Nanobody variants against a Picosynechococcus HPt domain

Target sequence: MFDDSRLAAEISLDDLMEIVSDDVEVLKDVLKSFLEDAPKLLQEMQNGLLSQDLETIERNAHTLKSNSRLFRAKIFAEQCQALEDNARQSNWSSVTVQVPKLCQNFQVIARVLTAKLEQL

Starting nanobody: QVQLQESGGGLVQPGGSLRLSCAASGSLSGVVVVGWYRQVPGKERELVATILSSGRTTFADSARGRFTISRGNAKNTVYLQMNNLKPEDTAVYYCWSLSLEGGAQLTWGQGTQVTVSS

This is the structural model for those sequences.
Amino acid sequence: MFDDSRLAAEISLDDLMEIVSDDVEVLKDVLKSFLEDAPKLLQEMQNGLLSQDLETIERNAHTLKSNSRLFRAKIFAEQCQALEDNARQSNWSSVTVQVPKLCQNFQVIARVLTAKLEQL
Amino acid sequence: QVQLQESGGGLVQPGGSLRLSCAASGSLSGVVVVGWYRQVPGKERELVATILSSGRTTFADSARGRFTISRGNAKNTVYLQMNNLKPEDTAVYYCWSLSLEGGAQLTWGQGTQVTVSS
Repeated sequence: MFDDSRLAAEISLDDLMEIVSDDVEVLKDVLKSFLEDAPKLLQEMQNGLLSQDLETIERNAHTLKSNSRLFRAKIFAEQCQALEDNARQSNWSSVTVQVPKLCQNFQVIARVLTAKLEQL
Repeated sequence: QVQLQESGGGLVQPGGSLRLSCAASGSLSGVVVVGWYRQVPGKERELVATILSSGRTTFADSARGRFTISRGNAKNTVYLQMNNLKPEDTAVYYCWSLSLEGGAQLTWGQGTQVTVSS
């Protein structure tokens, strides 16, 4: 509940809009690509828990961290960073808790970005 | 990490055509957007044309109807076909890409000069 509000409040398209020189149609397609790709990254992390594939968890957390910063999702990116670090260190007790939590928090990010996409 | 190199610029008369090429050091198939900016010295750059991973293209109003953008048969090349060129099209043209694969990365080429004389 309170985490959802903090996750949502920082999200902004201003940086991405500057990157694409105010081209709304390009901005929409970048958002669509992120919203299509991020669930796949998260699914691969969940599969990594089952197959004990820390390399995939680490790599995908890194990717999701970097992509989330395009939307100023700093809190979410910090959660991705923590997961990346714990996967690198083989900290399974943390990783098994963090992957499902990241999936839940991504639902908040996705809802906010989808709402913004629809308003464009 | 993809590196971009433009070519095909030059001097052309008004009404003429040029084809710019953007060659990447690796495949462009994983990038979200590839496009072309242009910049007149001392002015802000203008996004001219893009091609998205979906194949959809976009154009600035100043280019619409005169320019086309396409991917080459080699997976690492993008072309900007510029027809009916006007003196106001004179600028340095930069190839540009945004990738989300492996993390967000914005890449620019070195630029190629287009001059529409007279």

The target was an HPt domain-containing protein from an unclassified Picosynechococcus. The site lay mostly on helices and combined a hydrophobic surface (Leu16, Ile19, Val20, Val26, Val30, Phe34, Leu70) with acidic residues (Asp23, Glu25, Asp29, Glu36, Asp37) and other polar ones (Ser21, Ser33, His62, Thr63, Ser66, Asn67). The starting nanobody met it with all three CDRs and part of its framework. All structures and binding effects came from computer models and were not measured.

Residues were numbered sequentially along each chain, without an antibody numbering scheme. Every substitution was in the nanobody, and each variant was built on and compared with the current lead, initially the starting design.

1. G103H added an imidazole side chain in CDR3, where Gly103 had only grazed target Thr63, Ser66 and Asn67. The variant was predicted to bind much more weakly. It could not be placed reliably on the target, so its contacts were unknown. Glycine may have been needed to let the loop lie close to the helix or to adopt a backbone shape that other residues disfavor.

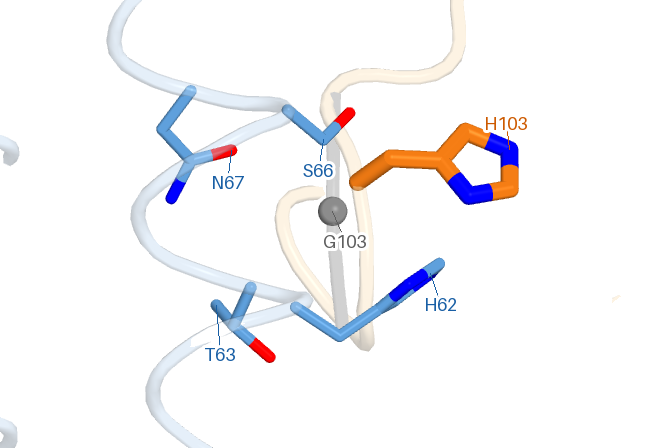
G103H laid onto the earlier pose near target His62, Thr63, Ser66 and Asn67, with the old side chain gray, the new one orange and target residues blue, as in all close-ups. Here and below, any dashes link polar atoms that lie close in one sampled model; the discussion ignores those that don't recur across predictions.

2. R56Y in CDR2 was combined with G102V in CDR3. Arg56 had formed salt bridges with target Glu25 and Asp29 and a hydrogen bond to the Glu25 backbone, while Gly102 had lightly touched target His62 and Thr63. Predicted binding was greatly reduced, and no dependable pose emerged. Removing a positive charge beside two carboxylates was a plausible cause, but the valine could also have contributed.

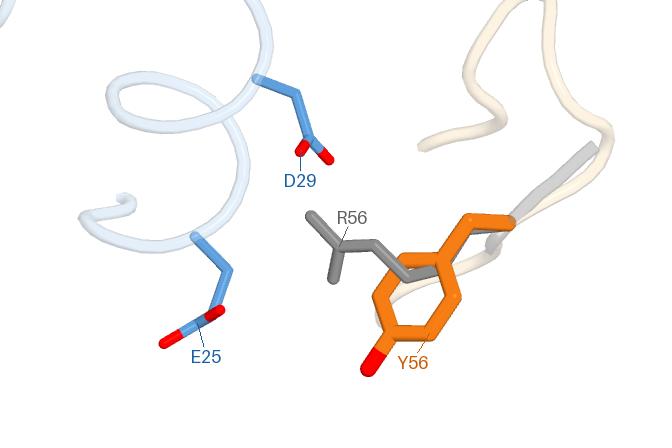
R56Y laid onto the earlier pose, with target Glu25 and Asp29.

3. L100D put a carboxylate in place of CDR3 Leu100, which had rested against target Phe34 and Asn67 and hydrogen-bonded to Asn67 through its backbone. This variant was predicted to bind more weakly, and its position on the target was uncertain. Aspartate was probably a poor partner for the phenylalanine ring, since it offers little nonpolar surface and is costly to remove from water.

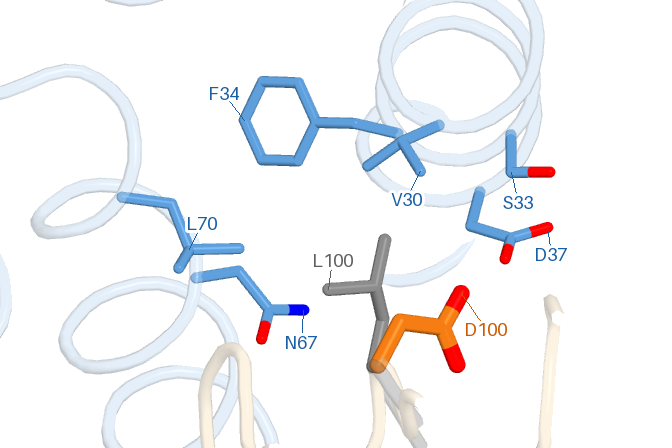
L100D laid onto the earlier pose, with target Val30, Ser33, Phe34, Asp37, Asn67 and Leu70.

4. R56Q changed only the arginine that had paired with target Glu25 and Asp29. Predicted binding was reduced, with no trustworthy model of the complex. Glutamine can donate hydrogen bonds but cannot form salt bridges, so the result suggested that the charge at position 56 mattered.

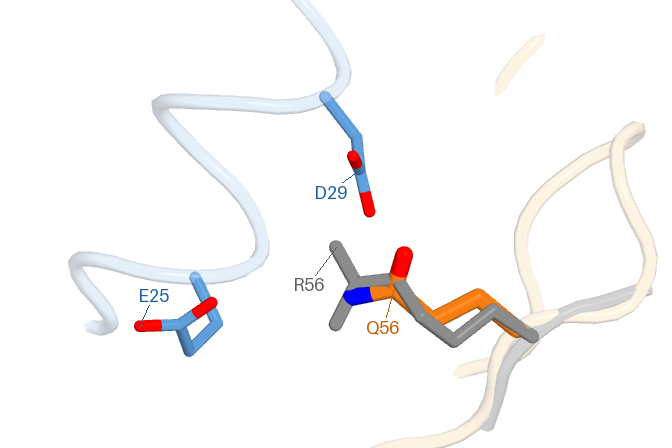
R56Q laid onto the earlier pose, with target Glu25 and Asp29.

5. L106E introduced an acidic side chain at CDR3 Leu106, which had lain against target Ile19. The variant was predicted to bind more tightly and became the current lead. Glu106 still contacted Ile19, presumably through its methylene groups. Nanobody Leu52 and Thr58 gained contacts with target Val26 and Asp23, respectively, while nanobody Tyr37 lost its packing against target Ser21. The position may have been exposed enough to suit a polar tip, although the contacts did not clearly explain the gain.

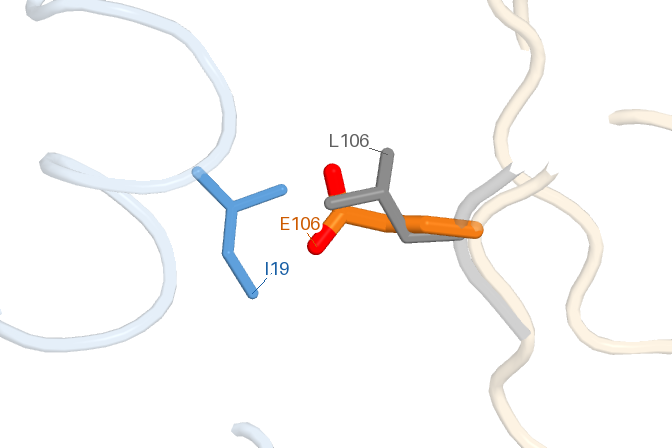
L106E beside target Ile19.

6. A104F and E106Q were made together in CDR3. Ala104 had sat against target Leu70, its backbone hydrogen-bonded to target Ser66 and Asn67, and Glu106 had contacted target Ile19. Predicted binding was sharply reduced, and the model gave no reliable arrangement. A phenyl ring wedged where the backbone closely approached the helix seemed the likelier problem, though the two substitutions were not separated.

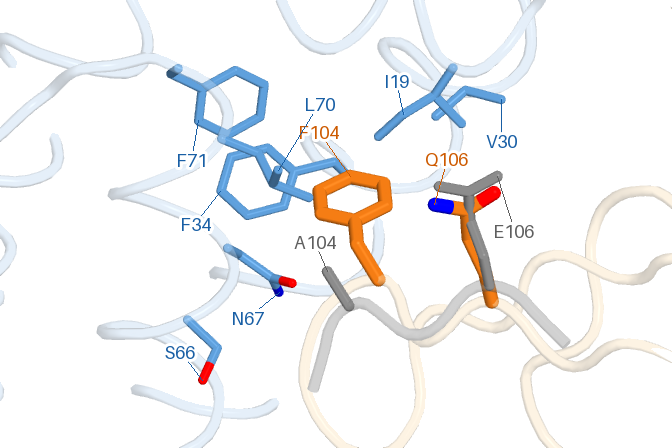
A104F and E106Q, with target Ile19, Val30, Phe34, Ser66, Asn67, Leu70 and Phe71.

7. V31I added one carbon to CDR1 Val31, which had made no consistent contact with the target. Weaker binding was predicted. Ile31 did not engage the target either, and a contact with target Asp23 passed from nanobody Thr58 to Leu47. These small changes offered no clear explanation.

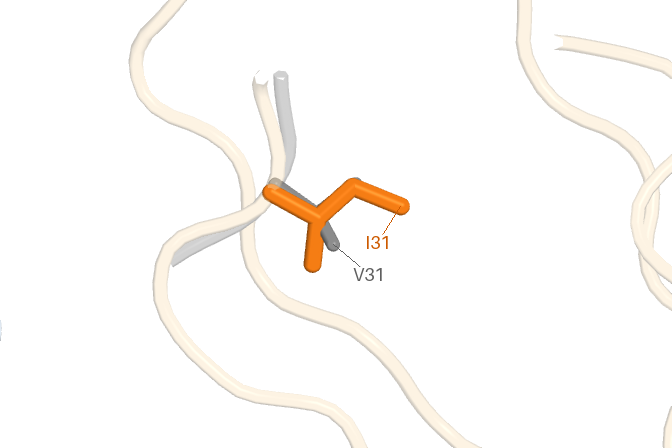
V31I, with no target residue close enough to be drawn.

8. V32L enlarged the neighboring CDR1 residue, Val32, which had nestled against target Val30 and Ser33. The variant was predicted to bind more weakly. Leu32 kept both partners, but other contacts were reshuffled: nanobody Leu52 left target Val26, and nanobody Thr58 touched Val26 while losing a hydrogen bond to target Asp23. The longer side chain may have nudged the nanobody away from a fit that valine already filled well.

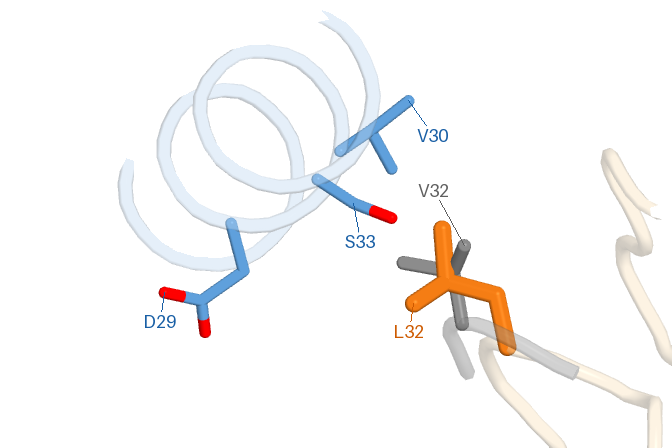
V32L beside target Asp29, Val30 and Ser33.

9. R56Y was paired with E106D, replacing the arginine that bridged target Glu25 and Asp29 and shortening the glutamate next to target Ile19. Predicted binding was strongly reduced, and the pose could not be established. This agreed with the other variants lacking Arg56, although aspartate's shorter reach toward Ile19 might have added to the loss.

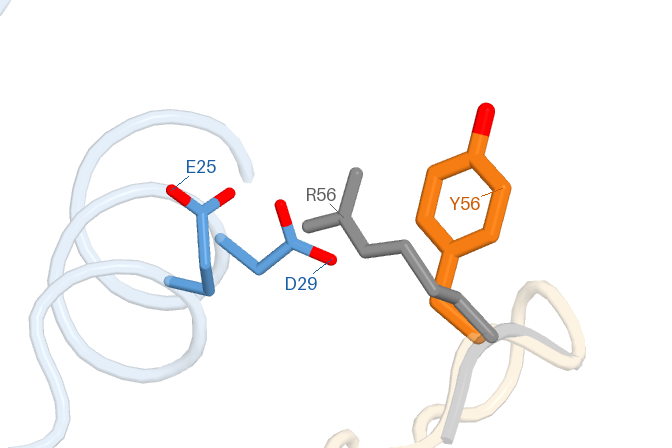
R56Y laid onto the earlier design's pose, with target Glu25 and Asp29.

10. T50V removed a hydroxyl from CDR2, and W96I removed a large ring at the base of CDR3. Thr50 had contacted target Val26, and Trp96 had brushed target Ile19 and Val20. The pair was predicted to bind more weakly. The nanobody adopted a different pose, with Val50 only skimming target Glu18, Ile19 and Ser21 and Ile96 making no lasting contact. Either original residue might have helped to set the nanobody's orientation.

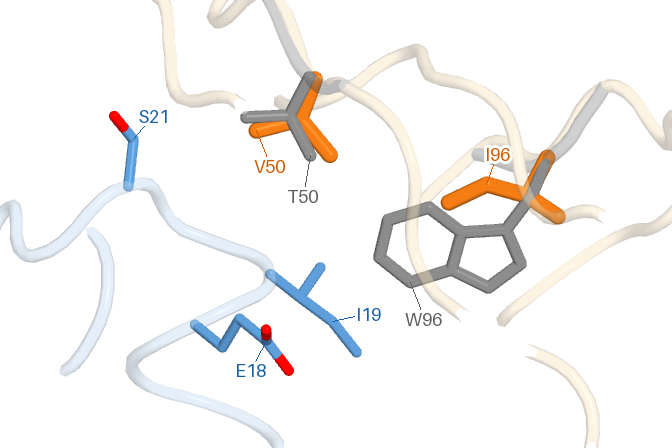
T50V and W96I, with the old binder laid onto the new pose near target Glu18, Ile19 and Ser21.

11. L98I moved the side-chain branch point of CDR3 Leu98, which had been seated against target Val30. Predicted binding fell substantially. Ile98 made only glancing contact with target Ile19, Val20 and Val30, and nanobody Glu106 lost its contact with Ile19. Because the two isomers are similarly hydrophobic, shape was the likely cause, with branching next to the backbone fitting this surface less well.

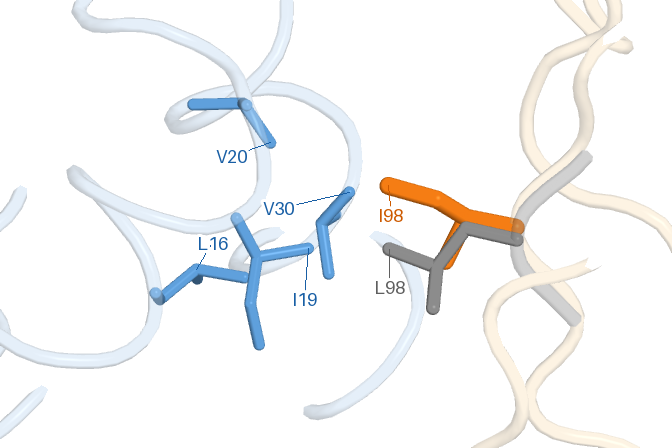
L98I among target Leu16, Ile19, Val20 and Val30.

12. G102I placed a branched hydrophobic side chain at Gly102, which had been in slight contact with target His62 and Thr63. Predicted binding was reduced. Ile102 only grazed target Asp37 and Thr63, while nanobody Tyr37 lost its hydrogen bond to the target Ile19 backbone, and nanobody Leu47 and Leu52 lost contact with target Ser21 and Val26. Isoleucine may have constrained the loop while gaining little from its polar surroundings.

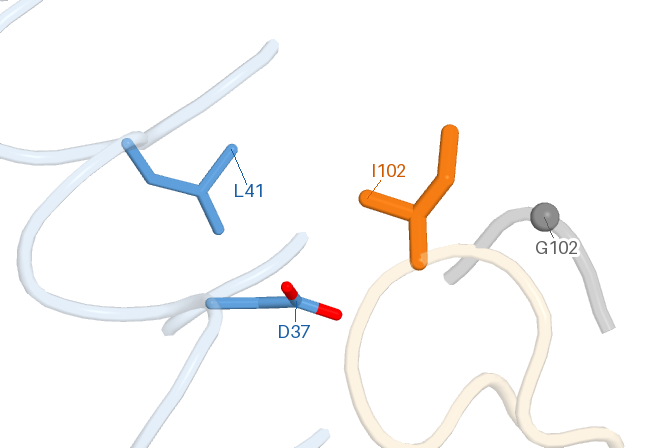
G102I, with the old binder laid onto the new pose near target Asp37 and Leu41.

13. G102R was combined with E106Q, changing the glycine near target His62 and Thr63 and the glutamate against target Ile19. The variant was predicted to bind more tightly and was carried forward as the current lead. Arg102 touched the same two residues just as lightly, and Gln106 stayed against Ile19, so the contacts did not account for the improvement. Both substitutions made the nanobody more positive, which may have suited the acidic target, but neither could be credited alone.

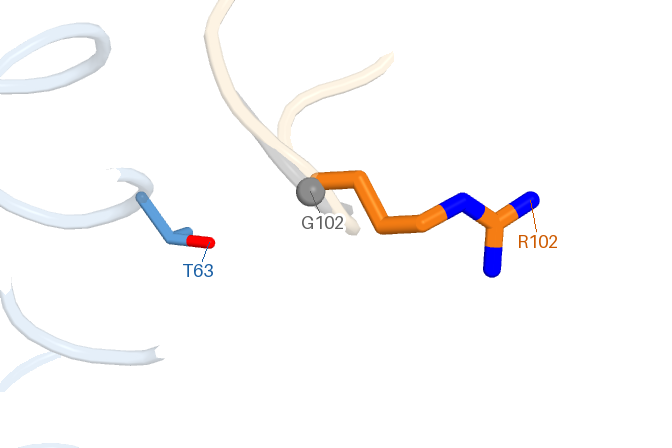
G102R near target Thr63.

14. S53R put a long basic side chain at CDR2 Ser53, which had had no regular partner on the target. Predicted binding was improved, and the variant became the current lead. Arg53 formed salt bridges with target Glu36 and Asp37, lay along target Ser33 and hydrogen-bonded to both its side chain and its backbone. The Arg53 backbone and nanobody Ser54 also gained hydrogen bonds to target Asp29. Arginine probably helped by reaching two carboxylates that serine was too short to engage.

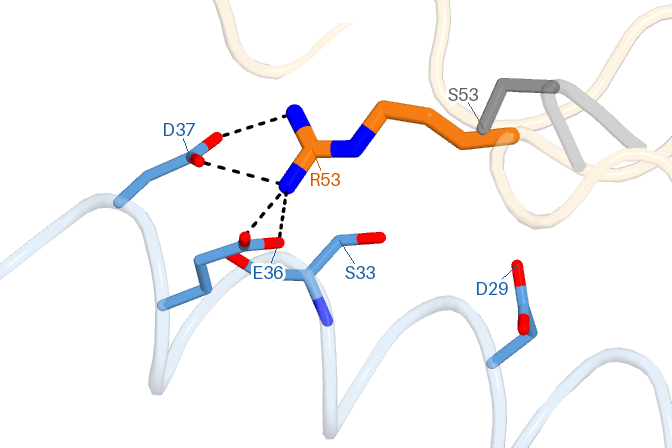
S53R with target Asp29, Ser33, Glu36 and Asp37.

15. S54G removed the side chain of CDR2 Ser54, which had hydrogen-bonded to target Asp29. Predicted binding was essentially unchanged, and the current lead kept its serine. Gly54 made no persistent contact, suggesting that the hydrogen bond was worth little, perhaps because water could replace it.

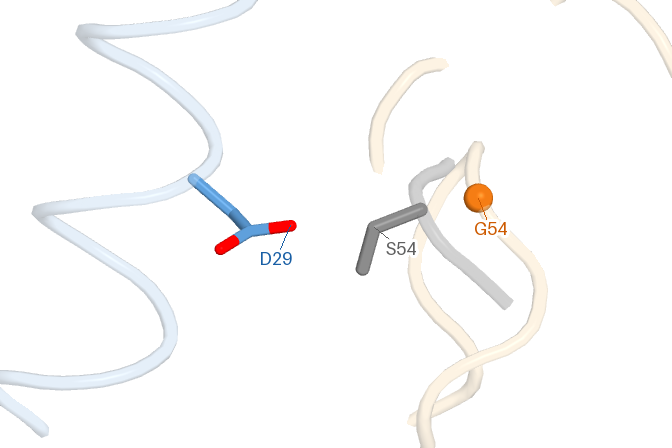
S54G beside target Asp29.

16. L52K introduced a positive charge at CDR2 Leu52, which had lain across target Val26 and Asp29. The variant was predicted to bind far more weakly. Lys52 formed a salt bridge with Asp29 but lost contact with Val26. Nanobody Arg53 lost its packing against target Ser33 and its hydrogen bond to that residue's backbone, and nanobody Tyr37 lost its bond to the target Ile19 backbone. The new ion pair apparently could not compensate for the missing hydrophobic contact and the disturbance elsewhere.

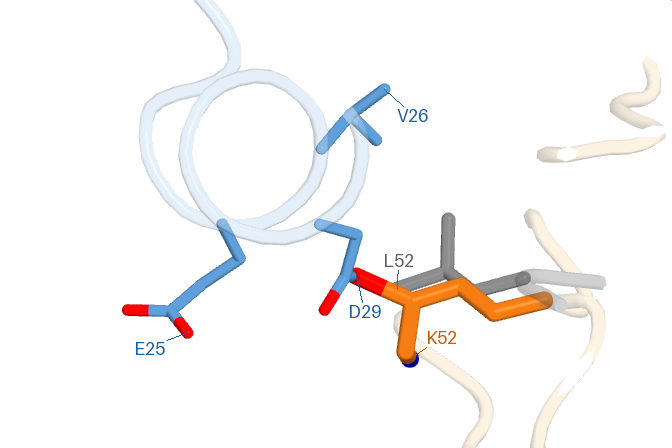
L52K with target Glu25, Val26 and Asp29.

The best design overall was variant 14, which carried S53R, G102R and L106Q, the last reached by way of glutamate. It had a confidently modelled interface and was predicted to bind much more tightly than the starting nanobody.

Final nanobody: QVQLQESGGGLVQPGGSLRLSCAASGSLSGVVVVGWYRQVPGKERELVATILRSGRTTFADSARGRFTISRGNAKNTVYLQMNNLKPEDTAVYYCWSLSLERGAQQTWGQGTQVTVSS

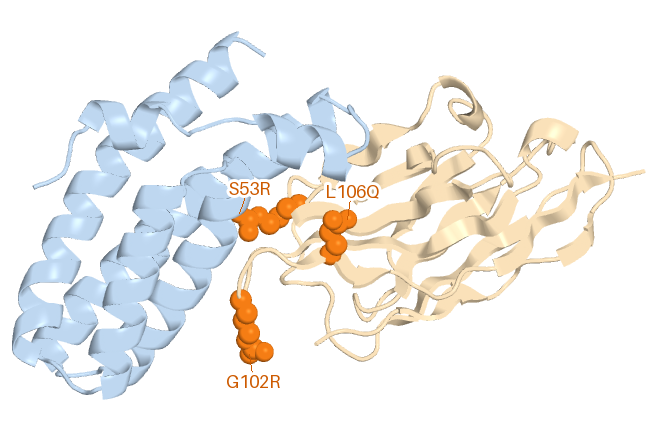
The final complex, with the target pale blue, the nanobody pale orange and side chains that differ from the start shown as orange spheres.

Overall, the predictions favored a closely fitted hydrophobic center flanked by arginines. The center comprised nanobody Val32 and Leu98 on target Val30, Leu52 on target Val26, and Leu100 on target Phe34. Nanobody Arg53 paired with target Glu36 and Asp37, and Arg56 with target Glu25. Hydrogen bonds ran from the backbone of nanobody Leu100 and Ala104 to target Asn67, from Ala104 to target Ser66, and from nanobody Tyr37 to target Ile19 and Ser21. Nanobody position 106 accepted a long polar side chain against target Ile19, position 102 accepted arginine in combination with Gln106, and the Ser54 hydroxyl was dispensable.

The predictions argued against removing the charge at nanobody position 56, introducing charge at 52 or 100, reshaping Val32 or Leu98, placing isoleucine at 31 or 102, and adding bulk at 103 or, less certainly, 104. Added positive charge was favored where it reached target carboxylates without giving up a hydrophobic contact.